# Designing a minibinder for ribosome maturation factor RimP

The target is RimP from Nitrospina sp.

Target sequence: MSRLTKIVEKNLLPEMVLMNIVEDPHGHLVRVVVDGERPITISETAELIRKIKASEDMMVEYPDGLRIEVTTPGLDQPLEEPFQYRKNRSRMLDIVFEDGEVNPKTVTGKVISANDCCVTVDHDGRELILDYSQIKTAKVKLEFN

Starting binder: MRWYRITLTDEETGDVQIFNAPEDEIDIEAFVREAEAEGWEVEVLEGNEVSLDLLQPISISYP

Here is the predicted structure of the unmutated complex.
């Protein structure tokens, strides 16, 4: 895990953030979840794949070759980093957070802004500022019409 | 708003790219044309036709 993570991190393109990595050594498959402040392109993910496969460290780990899957976060994957809140500005989030009481609270709000420590959401015309340390989960609200 | 899951497969290597994007972040027709022009086999799923279980990463444990 940590060796594979270091190899992948070494080969990330600028502005890419590694969100998760899963390996299946029996199937010679590595799945890499990446995200970034701006949309990641087909060319960028293809280049990442090429760099990983050409890496000397990866050739040592998978001498018989490997298949790589690169994905962006899924629709229901929780937000984990401040930039992910920023890129979802103007979108509705479903947020579970702690406010000092025993039971967590839930809010649905539109993202107004996000900085390194806090996200600000509009809930029914009122601003709510949440420190990321208060947030247990935050997901983009899925609406299917 | 529609959400897309776009899967690109390289049939020779088995490598895969997966993009999850809302419709306002992507020109889906141009994206598919670009992917096909670069040789990828393309599958597009819309959010209202995609199970949440299909959107989750596969976790695998190995000795």
């Amino acid at each position: 895990m940590s060796r594979l993570t270091k190899i992948v991190e070494k080969n990330l393109l600028p502005e890419m953030v590694l969100m998760n990595i899963v390996e299946d050594p029996h199937g010679h498959l590595v799945r890499v979840v990446v995200d970034g402040e701006r949309p990641i392109t087909i060319s960028e993910t293809a280049e990442l794949i090429r760099k990983i496969k050409a890496s000397e460290d990866m050739m040592v780990e998978y001498p018989d070759g490997l298949r790589i899957e690169v994905t962006t976060p899924g629709l229901d994957q929780p937000l984990e980093e401040p930039f992910q809140y920023r890129k979802n500005r103007s979108r509705m989030l479903d947020i579970v957070f702690e406010d000092g009481e025993v039971n967590p609270k839930t809010v649905t709000g539109k993202v107004i802004s996000a900085n390194d420590c806090c996200v600000t959401v509009d809930h029914d015309g009122r601003e709510l500022i949440l420190d990321y340390s208060q947030i247990k989960t935050a997901k983009v609200k899925l609406e299917f019409n | 708003m529609r959400w897309y899951r776009i899967t690109l497969t390289d049939e020779e290597t088995g490598d895969v790219q997966i993009f999850n994007a809302p419709e306002d972040e992507i020109d889906i027709e141009a994206f598919v044309r670009e992917a096909e022009a670069e040789g990828w086999e393309v599958e597009v799923l819309e959010g209202n036709e995609v199970s949440l279980d299909l959107l989750q990463p596969i976790s695998i444990s190995y000795p």

All structures and binding outcomes here are computed estimates, and none has been measured.

## p.Gly14Gln + p.Gln17Arg + p.Phe19Glu + p.Glu34Phe

Q: The starting binder is our baseline. Its Gln17 hydrogen-bonds to target Ile42 and Thr45, Phe19 packs against both and Thr41, Glu34 meets Ile42, and Gly14 grazes Arg67. Would you expect these changes to loosen its hold?

A: Yes, the predicted hold is far looser, with no reliable pose. Charges beside the greasy target Ile42 may be costly. The baseline stays.

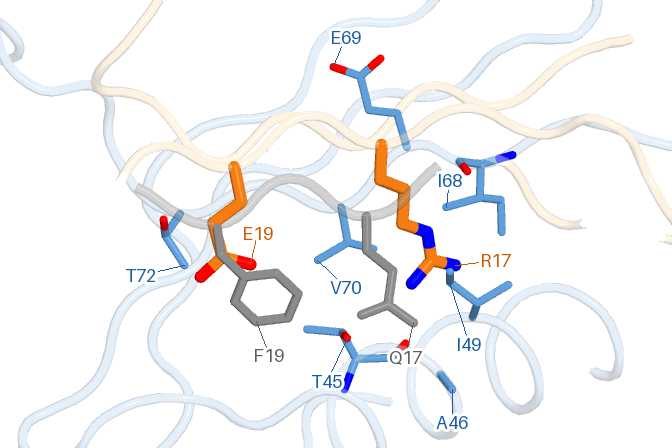
p.Gln17Arg and p.Phe19Glu laid onto the baseline pose near target Thr45 and Val70, with old side chains gray, new ones orange and target residues blue. The close-ups each come from a single predicted structure, whose polar contacts are dashed; some don't hold up in repeat predictions, and the text doesn't count them.

## p.Gln17Gly + p.Glu25Asp + p.Leu55Ala

Q: Binder Gln17 bonds to target Ile42 and Thr45, Glu25 forms a salt bridge with Arg91, and Leu55 has no lasting contact. Briefly: these changes and binding?

A: Little predicted effect, so the baseline stays. Asp25 keeps the bridge, while Gly17 only brushes target Thr45 and Val70. The glutamine's bonds appear dispensable here.

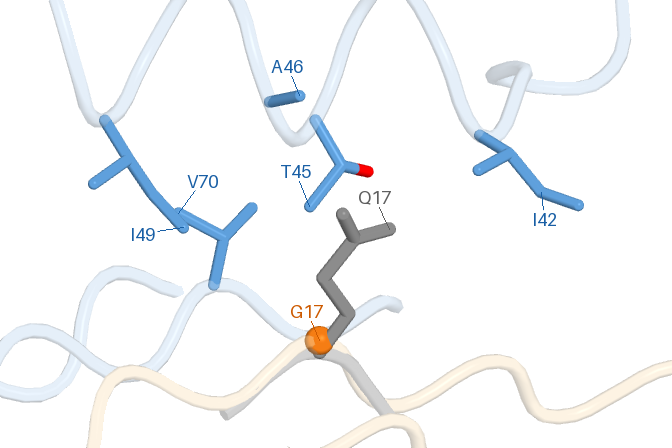
p.Gln17Gly beside target Ile42, Thr45 and Val70.

## p.Trp3Glu + p.Gln17Thr + p.Glu34Ala + p.Leu55Pro

Q: Binder Trp3 rests on target Leu75 and Val140, Gln17 on Ile42 and Thr45, and Glu34 on Ile42; Leu55 has no steady partner. What would you expect for binding strength?

A: Weaker, by prediction, and we keep the baseline. Glu3 bonds to target Leu75's backbone and Thr17 to Thr45 and Val70, but Ala34 nearly leaves Ile42 and the pose shifts. New hydrogen bonds need not mean a better fit.

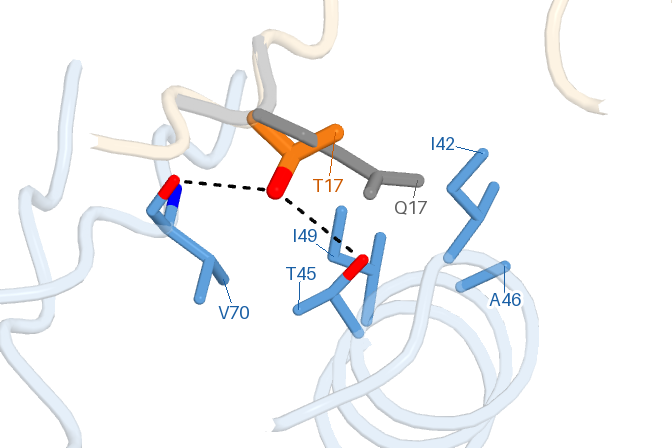
p.Gln17Thr near target Thr45 and Val70.

## p.Asp15Ala + p.Val16Lys + p.Phe19Pro

Q: Binder Asp15 bridges to target Lys53, Val16 pairs backbones with Ile68 and Val70, and Phe19 covers Thr41, Ile42 and Thr45. Would this variant improve on the baseline?

A: No, it is a large predicted setback, without a trustworthy pose. Alanine cannot form the bridge, and proline, lacking a backbone NH, probably distorts the pairing strand.

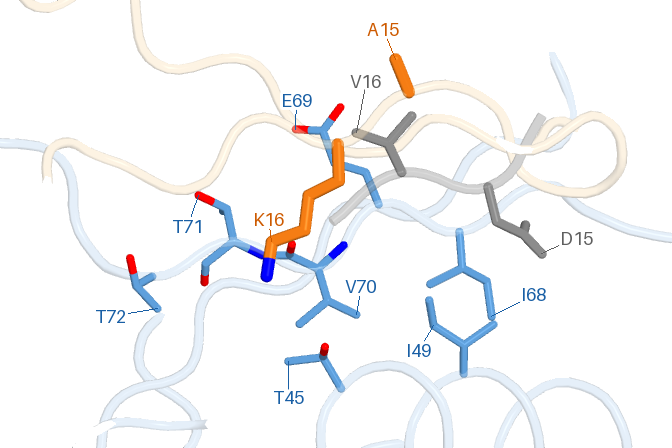
p.Val16Lys and p.Asp15Ala laid onto the baseline pose by target Ile68, Glu69 and Val70.

## p.Gly14Trp + p.Gln17Asn + p.Glu34Ile + p.Tyr62Ser

Q: Binder Gly14 skims target Arg67, Gln17 and Glu34 share Ile42, and Tyr62 makes no steady contact. Good idea or bad?

A: Bad: predicted affinity plunges, and the baseline stands. No dependable pose shows why, though tryptophan may crowd a spot suited to glycine.

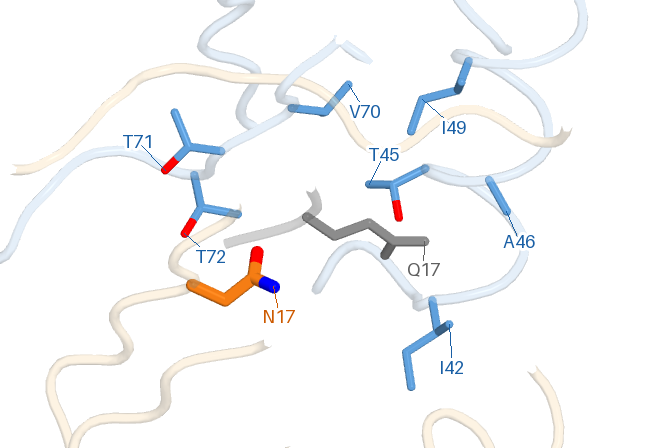
p.Gln17Asn laid onto the baseline pose near target Ile42 and Thr45.

## p.Gln17Glu + p.Asn20Asp + p.Leu52Glu

Q: Binder Gln17 bonds to target Ile42's backbone, Asn20 to those of Thr72 and Pro73, and Leu52 touches Leu142. Will the grip tighten or loosen?

A: Loosen greatly, the prediction says, leaving no credible pose and the same baseline. Unlike amides, carboxylates cannot donate hydrogen bonds to backbone carbonyls, which may matter here.

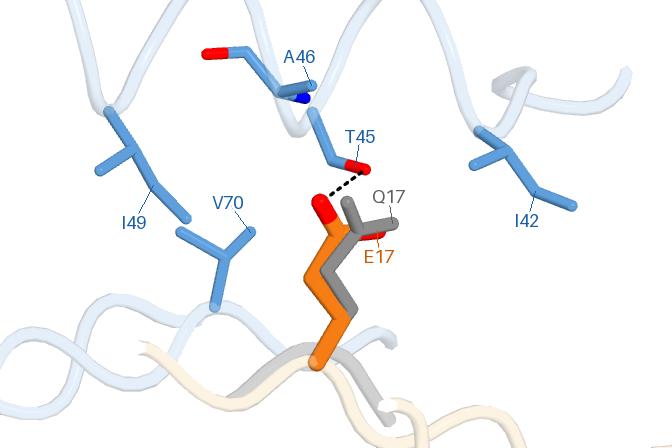
p.Gln17Glu near target Ile42 and Thr45.

## p.Asn20Ile + p.Glu34Asp + p.Tyr62Phe

Q: Binder Asn20 lies along target Thr72 to Gly74, Glu34 leans on Ile42, and Tyr62 has no regular partner. Should the hold slacken?

A: Yes, the modelled hold weakens, so nothing carries forward. Ile20 keeps only its backbone bond to target Thr72, and the shorter Asp34 scarcely reaches Ile42. New contacts from the binder's tail apparently fail to compensate.

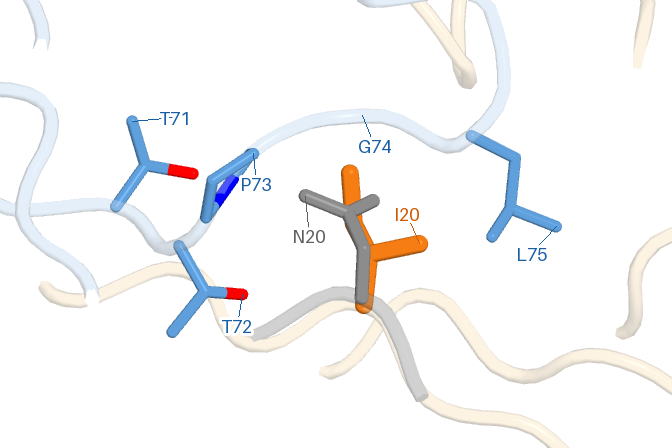
p.Asn20Ile beside target Thr72, Pro73 and Gly74.

## p.Leu8Met + p.Ile18Asn + p.Phe31Leu + p.Tyr62Asn

Q: Binder Leu8 and Phe31 press on target Ile42, Ile18 on Glu69 and Thr71, and Tyr62 on nothing consistently. In brief, the effect on binding?

A: Predicted binding is impaired, and the baseline remains. Met8 and Leu31 still reach target Ile42, while Asn18 keeps the backbone pairing and bonds to Glu69. Asparagine favors strands less than isoleucine does, one possible cost.

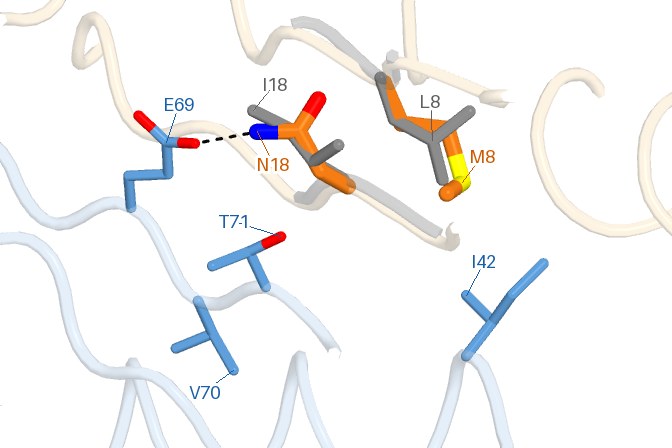
p.Ile18Asn and p.Leu8Met with target Ile42, Glu69 and Thr71.

## p.Trp3Lys + p.Leu8Tyr + p.Asp15Arg

Q: Binder Trp3 contacts target Leu75 and Val140, Leu8 contacts Ile42, and Asp15 pairs with Lys53. What, if anything, happens to binding?

A: It probably weakens sharply: the prediction finds no convincing pose, and we discard the variant. Arg15 may repel target Lys53, and Tyr8 may be too bulky.

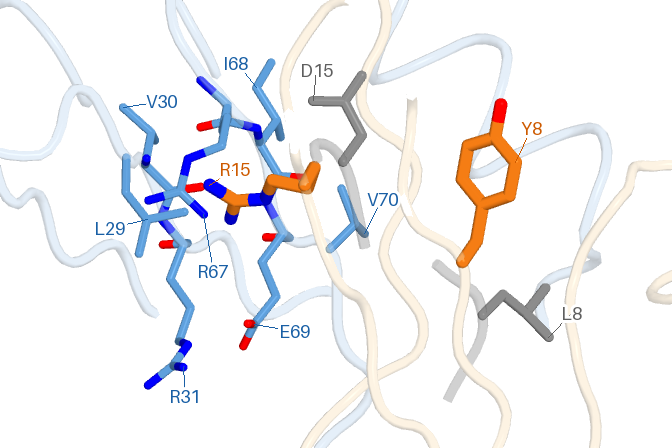
p.Asp15Arg and p.Leu8Tyr laid onto the baseline pose, with target Arg31, Arg67 and Ile68.

## p.Thr13Phe + p.Gln17Arg + p.Ile58Val

Q: Binder Thr13 grazes target Lys53 and Arg67, Gln17 nestles against Ile42 and Thr45, and Ile58 lacks steady contacts. Would swapping in this variant help?

A: No, predicted binding falls steeply and the pose is uncertain, so the baseline holds. Both variants carrying Arg17 fare badly, suggesting a poor fit, though neither isolates it.

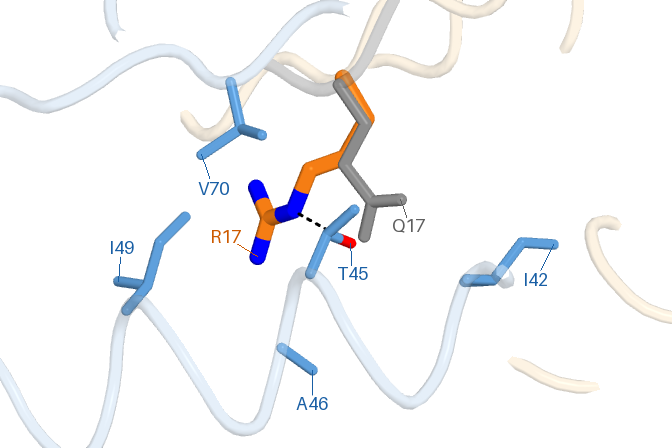
p.Gln17Arg near target Ile42, Thr45 and Ile49.

## p.Trp3Glu + p.Val16Ile + p.Glu49Pro

Q: Binder Trp3 sits on target Leu75 and Val140, Val16 pairs with Ile68 and Val70, and Glu49 has no lasting contact. Good move or bad?

A: Good: predicted affinity rises, making this the baseline. Ile16 preserves the pairing, Glu3 bonds to target Leu75's backbone, and Pro49 packs against Leu75 and Leu142. Binder Met1 and Pro22 also reach Leu75, so covering this hydrophobic patch may help. Glu3 appeared in a weaker variant too, so it cannot claim the gain alone.

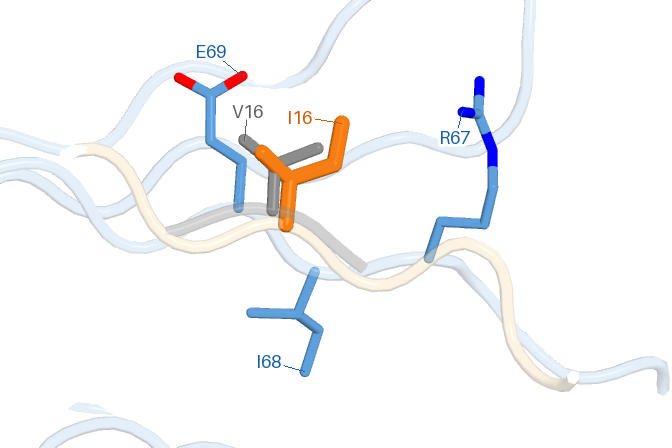
p.Val16Ile beside target Arg67, Ile68 and Glu69.

## p.Leu8Val + p.Glu25Gln + p.Ala35Leu

Q: Binder Leu8 packs against target Ile42, Ala35 just brushes it, and Glu25 bridges to Arg91. Tighter or looser?

A: Far looser in the model, so the baseline is unchanged. Neutral Gln25 loses the bridge. Val8 and Leu35 both touch target Ile42, but the pose shifts and binder Phe31 and Glu34 leave it, perhaps displaced by Leu35.

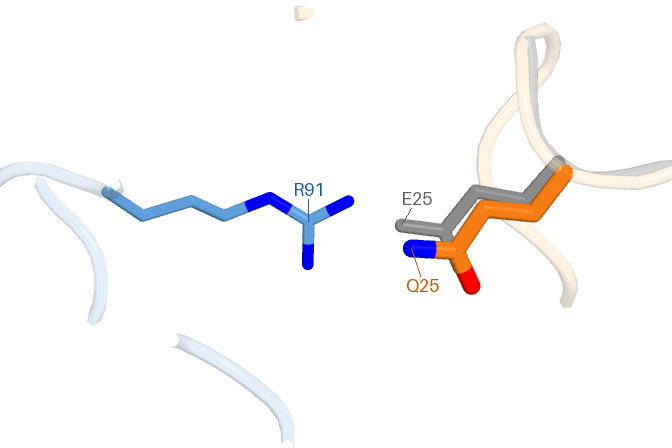
p.Glu25Gln beside target Arg91.

## p.Ala21Arg + p.Leu54Ser + p.Leu55Phe + p.Pro57Arg

Q: None of these binder residues steadily touches the target. Would you expect changing them to loosen the hold?

A: No, the predicted hold tightens, giving a new baseline. Of the four, only Arg21 makes steady contact, bonding to target Ile40's backbone. Binder Asn48 and Val50 also gain contacts with target Glu143 and Leu142, so loop rearrangement may contribute.

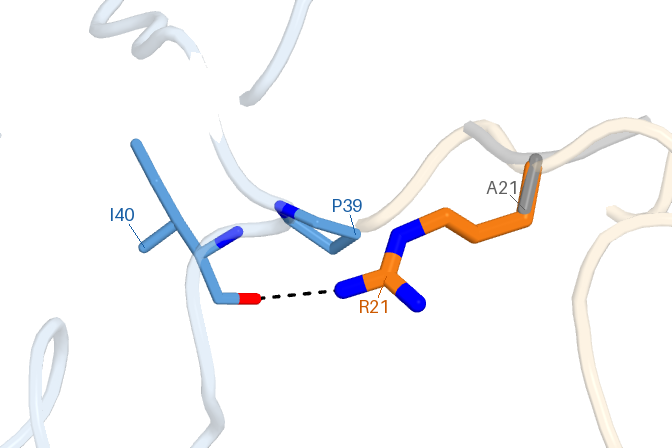
p.Ala21Arg near target Pro39 and Ile40.

## p.Glu3Trp + p.Gln17Leu + p.Asn48Asp

Q: Binder Glu3 bonds to target Leu75's backbone, close to the like-charged Asp76. Gln17 bonds to target Ile42 and Thr45, and Asn48 to Glu143's backbone. Briefly, what of binding?

A: It is heavily impaired in the prediction, and we keep the baseline. All those hydrogen bonds vanish, and binder Met1 and Pro22 leave target Leu75. Packing by Trp3 and Leu17 seems a poor exchange, and Asp48 may repel target Glu143.

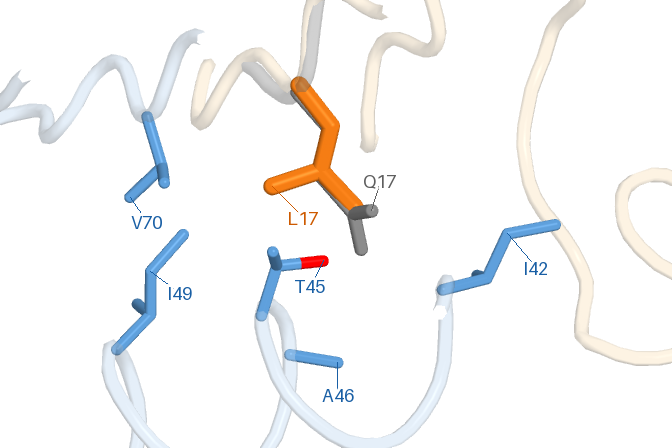
p.Gln17Leu beside target Thr45 and Val70.

## p.Leu8Val + p.Asp24Leu + p.Glu25Pro + p.Val50Ile

Q: Binder Leu8 meets target Ile42, Asp24 skims Arg91, Glu25 bridges to it, and Val50 touches Leu142 and Phe144. What do you expect for binding strength?

A: A large predicted drop, so the baseline stays. Leu24 and Pro25 abandon target Arg91, Val8 hardly reaches Ile42, and Ile50 keeps only Phe144. Both variants that shorten Leu8 and remove the Glu25 charge suffer, leaving those causes entangled.

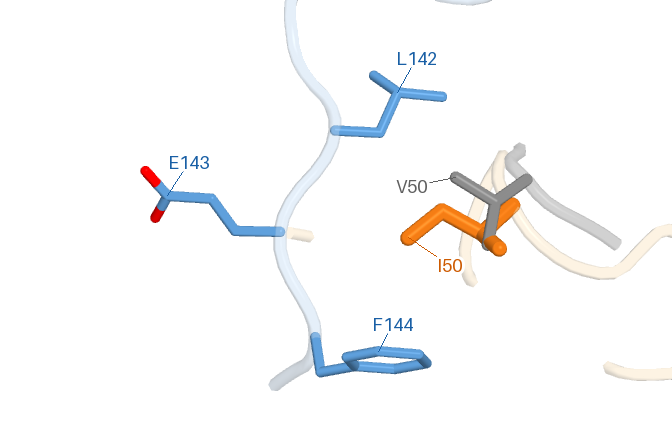
p.Val50Ile near target Leu142 and Phe144.

## p.Ile18Val + p.Trp40Tyr + p.Val50Gly + p.Leu52Glu

Q: Binder Ile18 pairs with target Val70 and Thr72, Trp40 grazes Ile42, Val50 touches Leu142 and Phe144, and Leu52 now has no steady partner. Would this variant improve on the baseline?

A: Yes, it is a predicted improvement and becomes the baseline. Val18 preserves the pairing and Tyr40 packs against target Ile42, although Gln17 leaves it. Gly50 gives up its packing and Glu52 stays unengaged, yet binder Met1, Asn48 and Pro49 gain target Glu143, Phe144 and Leu75, respectively. Glycine may let the loop settle.

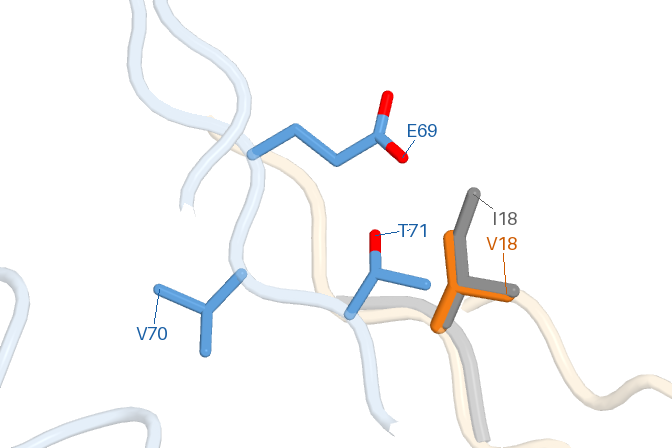
p.Ile18Val beside target Glu69, Val70 and Thr71.

## What the predictions favor

That last variant is the best overall, with a confidently modelled interface and far better predicted binding than the start.

Final binder: MREYRITLTDEETGDIQVFNRPEDEIDIEAFVREAEAEGYEVEVLEGNPGSEDSFQRISISYP

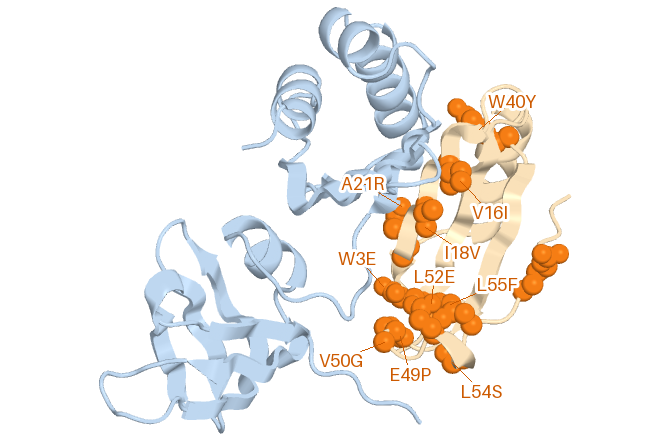
The final complex, with the target pale blue, the binder pale orange and side chains that differ from the start as orange spheres.

Because changes always come in groups, these preferences are inferences. The predictions favor a binder strand paired with target Ile68, Val70 and Thr72, carrying β-branched hydrophobic residues at binder positions 16 and 18 and asparagine at 20. Target Ile42 suits a hydrophobic cover of binder Leu8, Phe19, Phe31 and Tyr40, with Glu34 alongside. Target Leu75 suits packing from binder Met1, Pro22 and Pro49, plus a hydrogen bond from Glu3. Acids at binder 15 and 25 complement target Lys53 and Arg91.

Glutamine is the safest choice at binder 17, although glycine is tolerated. The predictions argue against charge at 17 or 19, proline within the pairing strand, shortening Leu8, and giving up either salt bridge.